Q: Which surface of the target does the binder cover?

A: The target is a HEAT repeat protein from Desulfobacter. The 89-residue minibinder lies across several of its helices and adjoining loops, where tryptophans and tyrosines sit among charged side chains.

Q: The target sequence is: MKDHIFGNLIDWGSTLDTLHLLRDSATLDDHQEELIRLLRYDKNWRLREAAVEAAVTLRKPSIEMVNQIVQLIKRDDLYYNIRIMATEVLSTLLPVIMENKELNKNLVRVFINEANHEVSALLSSPVPPIFHDVLDITYEQIQKFAATV

The starting binder is: SEERERLLREFKRILREVRRLKRRVERDKNMFFLANMLIDFVELTIEAIENGTAGLSKSQLEFYLDKLKEDIEEIKEFIKEEEEKEEEN

The two are predicted to dock like this:
Amino acid sequence: MKDHIFGNLIDWGSTLDTLHLLRDSATLDDHQEELIRLLRYDKNWRLREAAVEAAVTLRKPSIEMVNQIVQLIKRDDLYYNIRIMATEVLSTLLPVIMENKELNKNLVRVFINEANHEVSALLSSPVPPIFHDVLDITYEQIQKFAATV
Amino acid sequence: SEERERLLREFKRILREVRRLKRRVERDKNMFFLANMLIDFVELTIEAIENGTAGLSKSQLEFYLDKLKEDIEEIKEFIKEEEEKEEEN
Repeated sequence: MKDHIFGNLIDWGSTLDTLHLLRDSATLDDHQEELIRLLRYDKNWRLREAAVEAAVTLRKPSIEMVNQIVQLIKRDDLYYNIRIMATEVLSTLLPVIMENKELNKNLVRVFINEANHEVSALLSSPVPPIFHDVLDITYEQIQKFAATV
Repeated sequence: SEERERLLREFKRILREVRRLKRRVERDKNMFFLANMLIDFVELTIEAIENGTAGLSKSQLEFYLDKLKEDIEEIKEFIKEEEEKEEEN
């Protein structure tokens, strides 16, 4: 049976309540595909924002989850504070990903190389200093991990 | 209810204010994106209140109303800072 814990996203008040319950009970790891559905929901950026905030609590983030976080960081049609928050979440999740022996090592390597490319490209572009500073910290982490894959 | 109608009036007032502020920040990409995202959210919320949909509680609506007011102040502070820079030149 497919996971539909967040239901119809037009019912986003109820979705937020469910999201906060899962976050607070540390059970969000079991619903990452559903969390990704929230991250990709362009019709309600407040719901996406809440999903990004909740993602920092994941104890076993999937490769797909961190790929989706990188996609948000790349979004040049978003208010910078959301991209900054997504970058900070990535920084928190990176060591968790790298320490998880259960993940496919080839997928981790592909992810790290992709993240390295994308963050490097952003650092070469004109971004505000506050975003640049967060990207620098994340880039140093990625570089360190890229040397080990 | 009277509280639902009050909240609806508040969100409609905010929509008008953000639309006005959007025109004053069209040259700043970040503030323009913020203004557009606020408009989208407020329109979505007004629709939900009018139709009785989305499962929004009074406390959720009050929370987001306060968040919107904070976001509007950020746009206003940006505009004020830009006007002060122009006066210095």

How is each replacement in the binder judged?

A: Each trial is compared with the incumbent, the best design so far. Structures and outcomes alike are computed, not measured, with each predicted complex scored at its interface.

Q: What does tyrosine in place of Phe41 do?

A: It is far inferior by the score. Either ring, on helix 2, rests against target Trp12 and Arg46, although binder Phe33 and Ala54 now lose some packing. The added hydroxyl may be hard to accommodate, but the contacts do not show why.

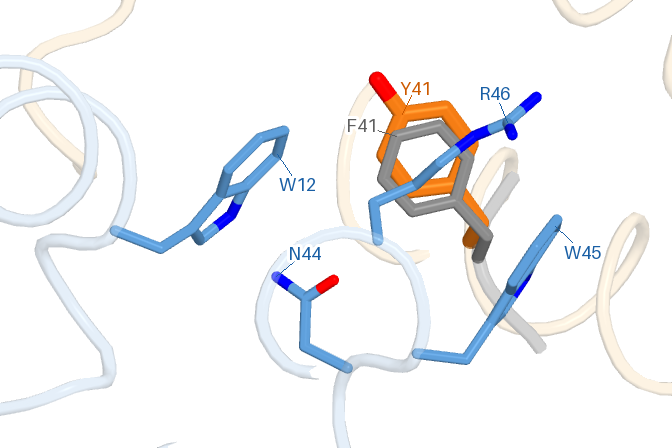
Tyrosine (orange) in place of Phe41 (gray), with target Trp12, Asn44, Trp45 and Arg46 in blue. Here and below, any dashes link polar atoms that lie close in one sampled model; a bond that most other predictions lack is treated as absent in the text.

Q: And asparagine in place of Gly55?

A: This is superior by the score and becomes the incumbent. The loop glycine only grazes target Gly13 and Ser14, whereas asparagine lies against target Asp11 and hydrogen-bonds to it. Giving that carboxylate a polar partner probably helps.

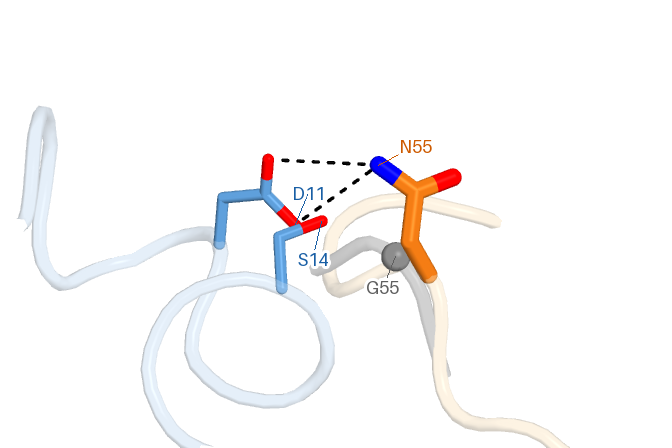
Asparagine in place of Gly55, with target Asp11 and Ser14.

Q: What about asparagine in place of Tyr64?

A: By the score, it is far inferior. From helix 3, tyrosine packs against target Trp12, Leu16 and Arg46, while asparagine scarcely reaches the tryptophan and arginine. Removing the ring likely leaves a gap in the interface.

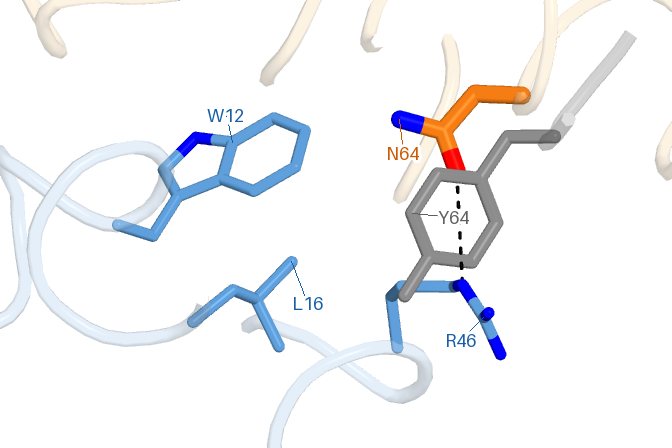
Asparagine in place of Tyr64, with target Trp12, Leu16 and Arg46.

Q: How does isoleucine in place of Asn30 fare?

A: It is about level with the incumbent, which stays. This helix 2 position keeps target Tyr80 and exchanges target Tyr79 for Pro128, apparently an even trade.

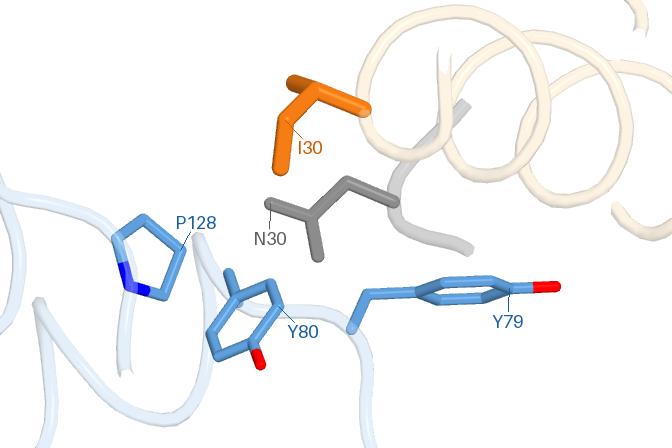
Isoleucine in place of Asn30, with target Tyr79, Tyr80 and Pro128.

Q: And leucine in place of Asn55?

A: The result is far inferior by the score. The hydrogen bond to target Asp11 disappears, leucine finds no lasting contact, and the binder shifts on the target. Leucine is close to asparagine in size, so its nonpolar character is the likely problem beside a carboxylate.

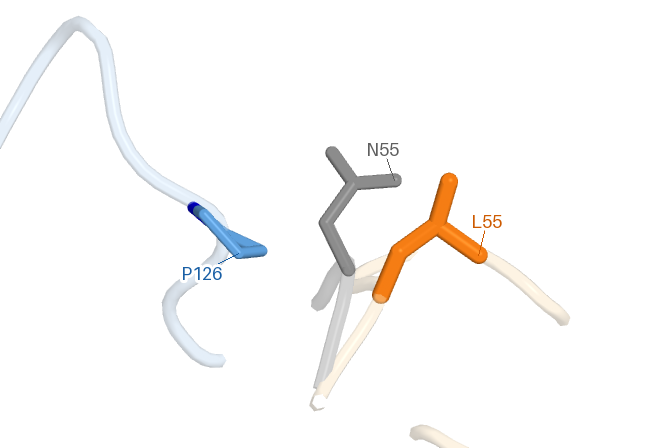
Leucine in place of Asn55, with the old binder overlaid on the new pose and target Pro126 drawn.

Q: What comes of isoleucine in place of Phe33?

A: It is superior by the score and is carried forward. In the incumbent, this helix 2 phenylalanine leans on target Asp77; isoleucine meets target Leu78 and Tyr79 instead. Those neighbours plausibly suit a hydrocarbon better, even though binder Leu44 loses its packing against target Trp12.

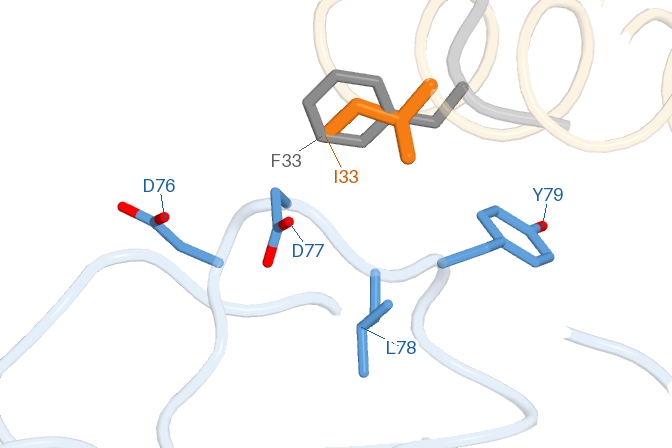
Isoleucine in place of Phe33, with target Asp76, Asp77, Leu78 and Tyr79.

Q: How about asparagine in place of Met37, alanine in place of Val42 and aspartate in place of Leu68?

A: Together they are superior by the score, and all three join the incumbent. On helix 3, Asp68 forms a salt bridge with target Arg46, which leucine only brushes. On helix 2, Asn37 keeps the packing and backbone hydrogen bond with target Trp45 but gives up target Leu78 and Tyr79, while position 42 has no stable contact either way. Binder Lys29 and Asn30 also gain hydrogen bonds to the target's backbone. The salt bridge is an appealing explanation, but no trial isolates it.

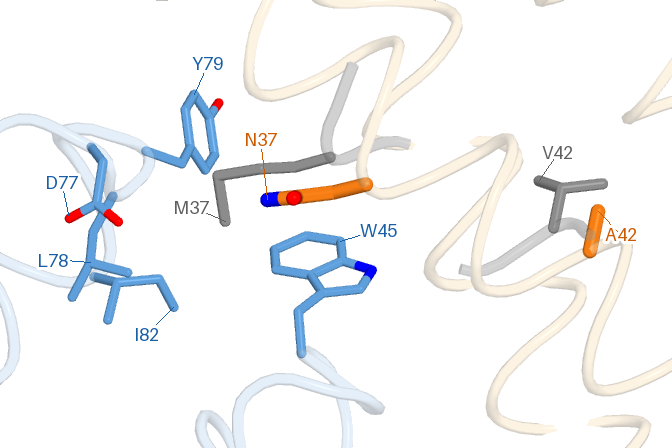
Asparagine in place of Met37 and alanine in place of Val42, with target Trp45, Asp77, Leu78, Tyr79 and Ile82.

Q: What does phenylalanine in place of Tyr64 give?

A: A near tie, so tyrosine stays. Phenylalanine covers the same target residues, Trp12, Leu16 and Arg46. Set beside the asparagine result, this suggests that the ring matters and the hydroxyl is dispensable.

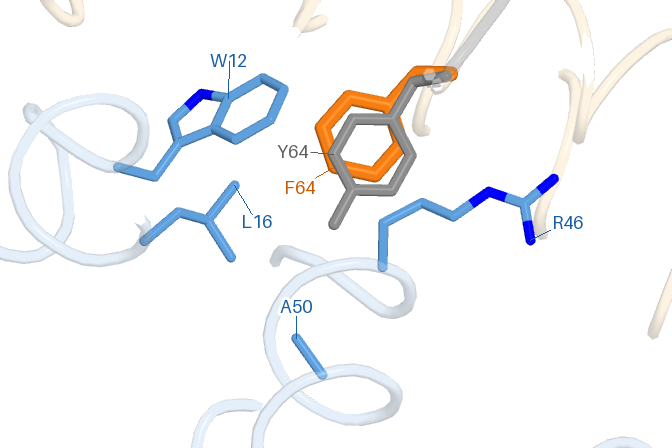
Phenylalanine in place of Tyr64, with target Trp12, Leu16, Arg46 and Ala50.

Q: And glycine in place of Ala54?

A: The score hardly moves, and alanine remains. The binder loop keeps its backbone hydrogen bond with target Gly13 and adds one with target Trp12. Such bonds need no side chain, which may be why the methyl group is not missed.

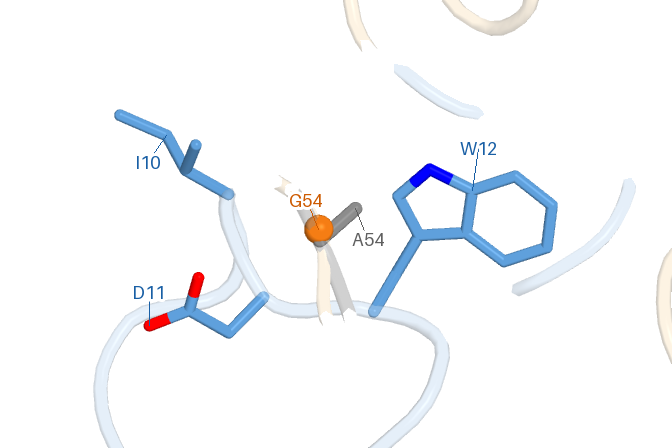
Glycine in place of Ala54, with target Ile10, Asp11 and Trp12.

Q: What about glutamine in place of Ile33, alanine in place of Leu44 and histidine in place of Lys67?

A: That combination is inferior by the score. Gln33 hydrogen-bonds to the backbone of target Asp76 and keeps target Tyr79, but loses target Asp77 and Leu78. Ala44, on helix 2, gives up leucine's packing against target Trp12 and Asn44. His67, on helix 3, eases a like-charge encounter with target Arg46 but forfeits salt bridges to target Glu49 and Glu53. Any of these losses could contribute.

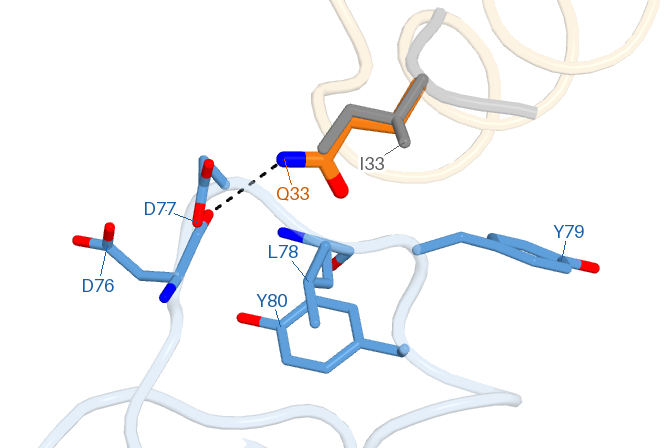
Glutamine in place of Ile33, with target Asp76, Asp77, Leu78, Tyr79 and Tyr80.

Q: How does valine in place of Gln60 compare?

A: The two are roughly equal by the score, and the incumbent stands. Glutamine, on helix 3, hydrogen-bonds to target Asp17 and the backbone of target Gly13; valine makes only glancing contacts. Those bonds may be worth little more than bonds to water.

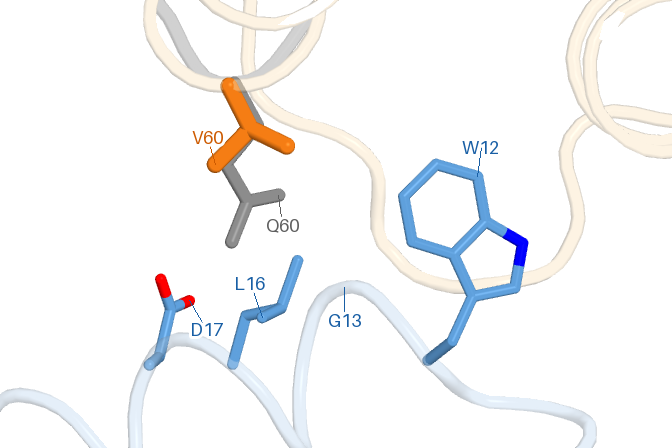
Valine in place of Gln60, with target Trp12, Gly13, Leu16 and Asp17.

Q: And isoleucine in place of Phe41, tyrosine in place of Leu56 and arginine in place of Gln60?

A: By the score, this trial is far inferior. Ile41 still touches target Trp12 and Arg46, Tyr56 in the loop adds a hydrogen bond to that tryptophan, and Arg60 trades glutamine's contacts for a salt bridge with target Asp17. However, binder Asn37 and Ala54 lose their backbone hydrogen bonds to the target, and binder Leu44 comes away from target Trp12. The overall fit seems disturbed, though no single replacement can be blamed.

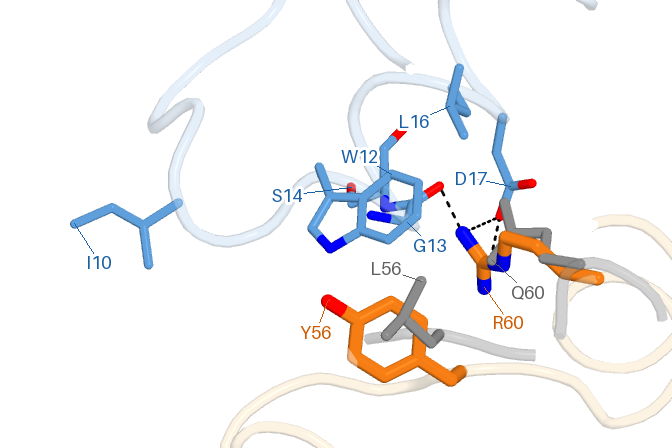
Arginine in place of Gln60 and tyrosine in place of Leu56, with target residues including Trp12, Gly13 and Asp17.

Q: What does valine in place of Leu56 do?

A: It comes out about even, so leucine is retained. Both pack against target Trp12, which gains binder Thr45 as a neighbour while losing binder Leu44. A smaller aliphatic side chain appears sufficient.

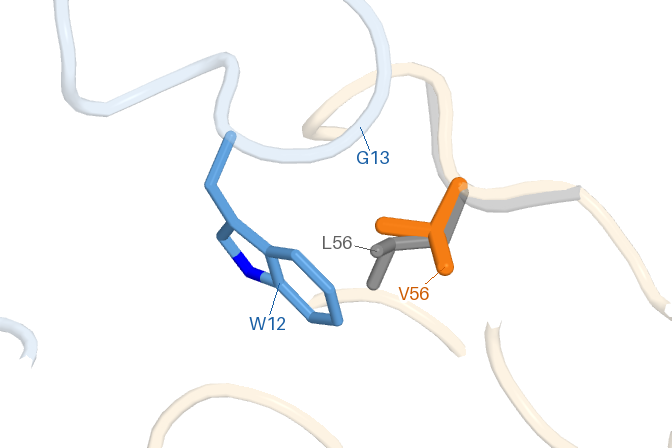
Valine in place of Leu56, with target Trp12 and Gly13.

Q: How about methionine in place of Lys29, methionine in place of Ile33 and leucine in place of Ala54?

A: The set is far inferior by the score. Met29, on helix 2, loses lysine's salt bridge and hydrogen bond to target Asp76, while Met33 keeps isoleucine's partners. Leu54 packs against target Trp12 but loses the backbone bond with target Gly13, and binder Asn55 lets go of target Ser14. The lost polar contacts may add up, but their shares cannot be separated.

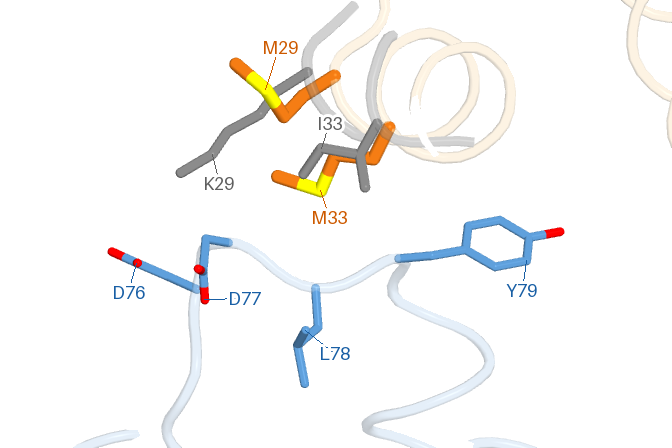
Methionine in place of both Ile33 and Lys29, with target Asp76, Asp77, Leu78 and Tyr79.

Q: And tryptophan in place of Gln60?

A: It is comparable by the score and is not adopted. Tryptophan keeps a hydrogen bond to target Asp17 and rests on target Leu16 and His20 instead of Gly13. Since valine also ties, this position looks permissive.

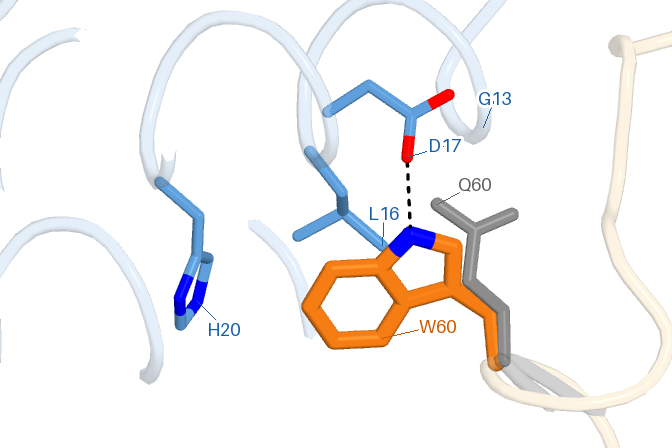
Tryptophan in place of Gln60, with target Gly13, Leu16, Asp17 and His20.

Q: What about threonine in place of Asn55?

A: The score is essentially unchanged, and asparagine stays. Its hydrogen bonds to target Asp11 and Ser14 give way to a backbone hydrogen bond with that aspartate, and binder Ala54 loses its bond with target Gly13. A small polar residue that still engages the aspartate seems enough.

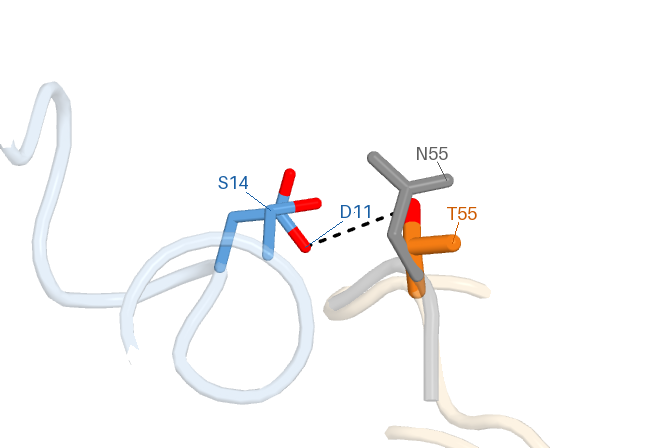
Threonine in place of Asn55, with target Asp11 and Ser14.

Q: Which design is best overall?

A: It is this incumbent: SEERERLLREFKRILREVRRLKRRVERDKNMFILANNLIDFAELTIEAIENGTANLSKSQLEFYLDKDKEDIEEIKEFIKEEEEKEEEN

It carries Ile33, Asn37, Ala42, Asn55 and Asp68. By the score it is far superior to the start, and its interface is predicted with confidence.

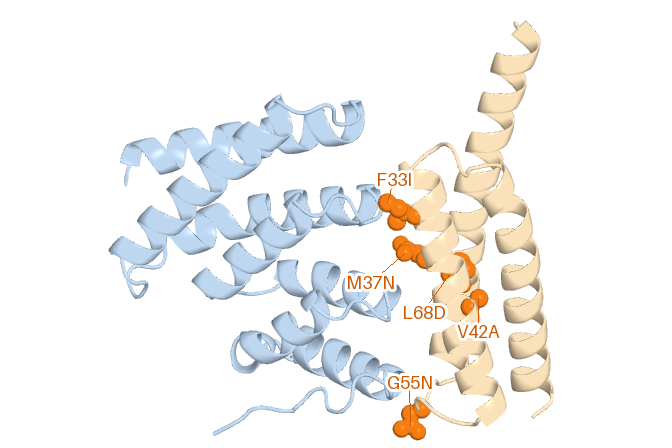
The final complex, with the target pale blue, the binder pale orange and side chains that differ from the start as orange spheres.

Q: What does this target want from a binder?

A: The predictions favor aromatic rings against target Trp12 and Arg46: phenylalanine at binder position 41, and tyrosine or phenylalanine at 64. They also favor asparagine or threonine at 55, facing target Asp11, and isoleucine at 33, against target Leu78 and Tyr79.

The best design matches charges too, pairing its Asp68 and Asp71 with target Arg46, its Lys29 with target Asp76, and its Lys67 with target Glu49 and Glu53, though none of these pairs is tested alone. Binder positions 30 and 60 allow some freedom, 56 accepts leucine or valine, and 54 accepts alanine or glycine.

The predictions argue against a hydroxyl on the ring at 41, losing the ring at 64, and leucine at 55. Bulk at 54 and trimming Leu44 also deserve caution, although that evidence comes only from combined replacements.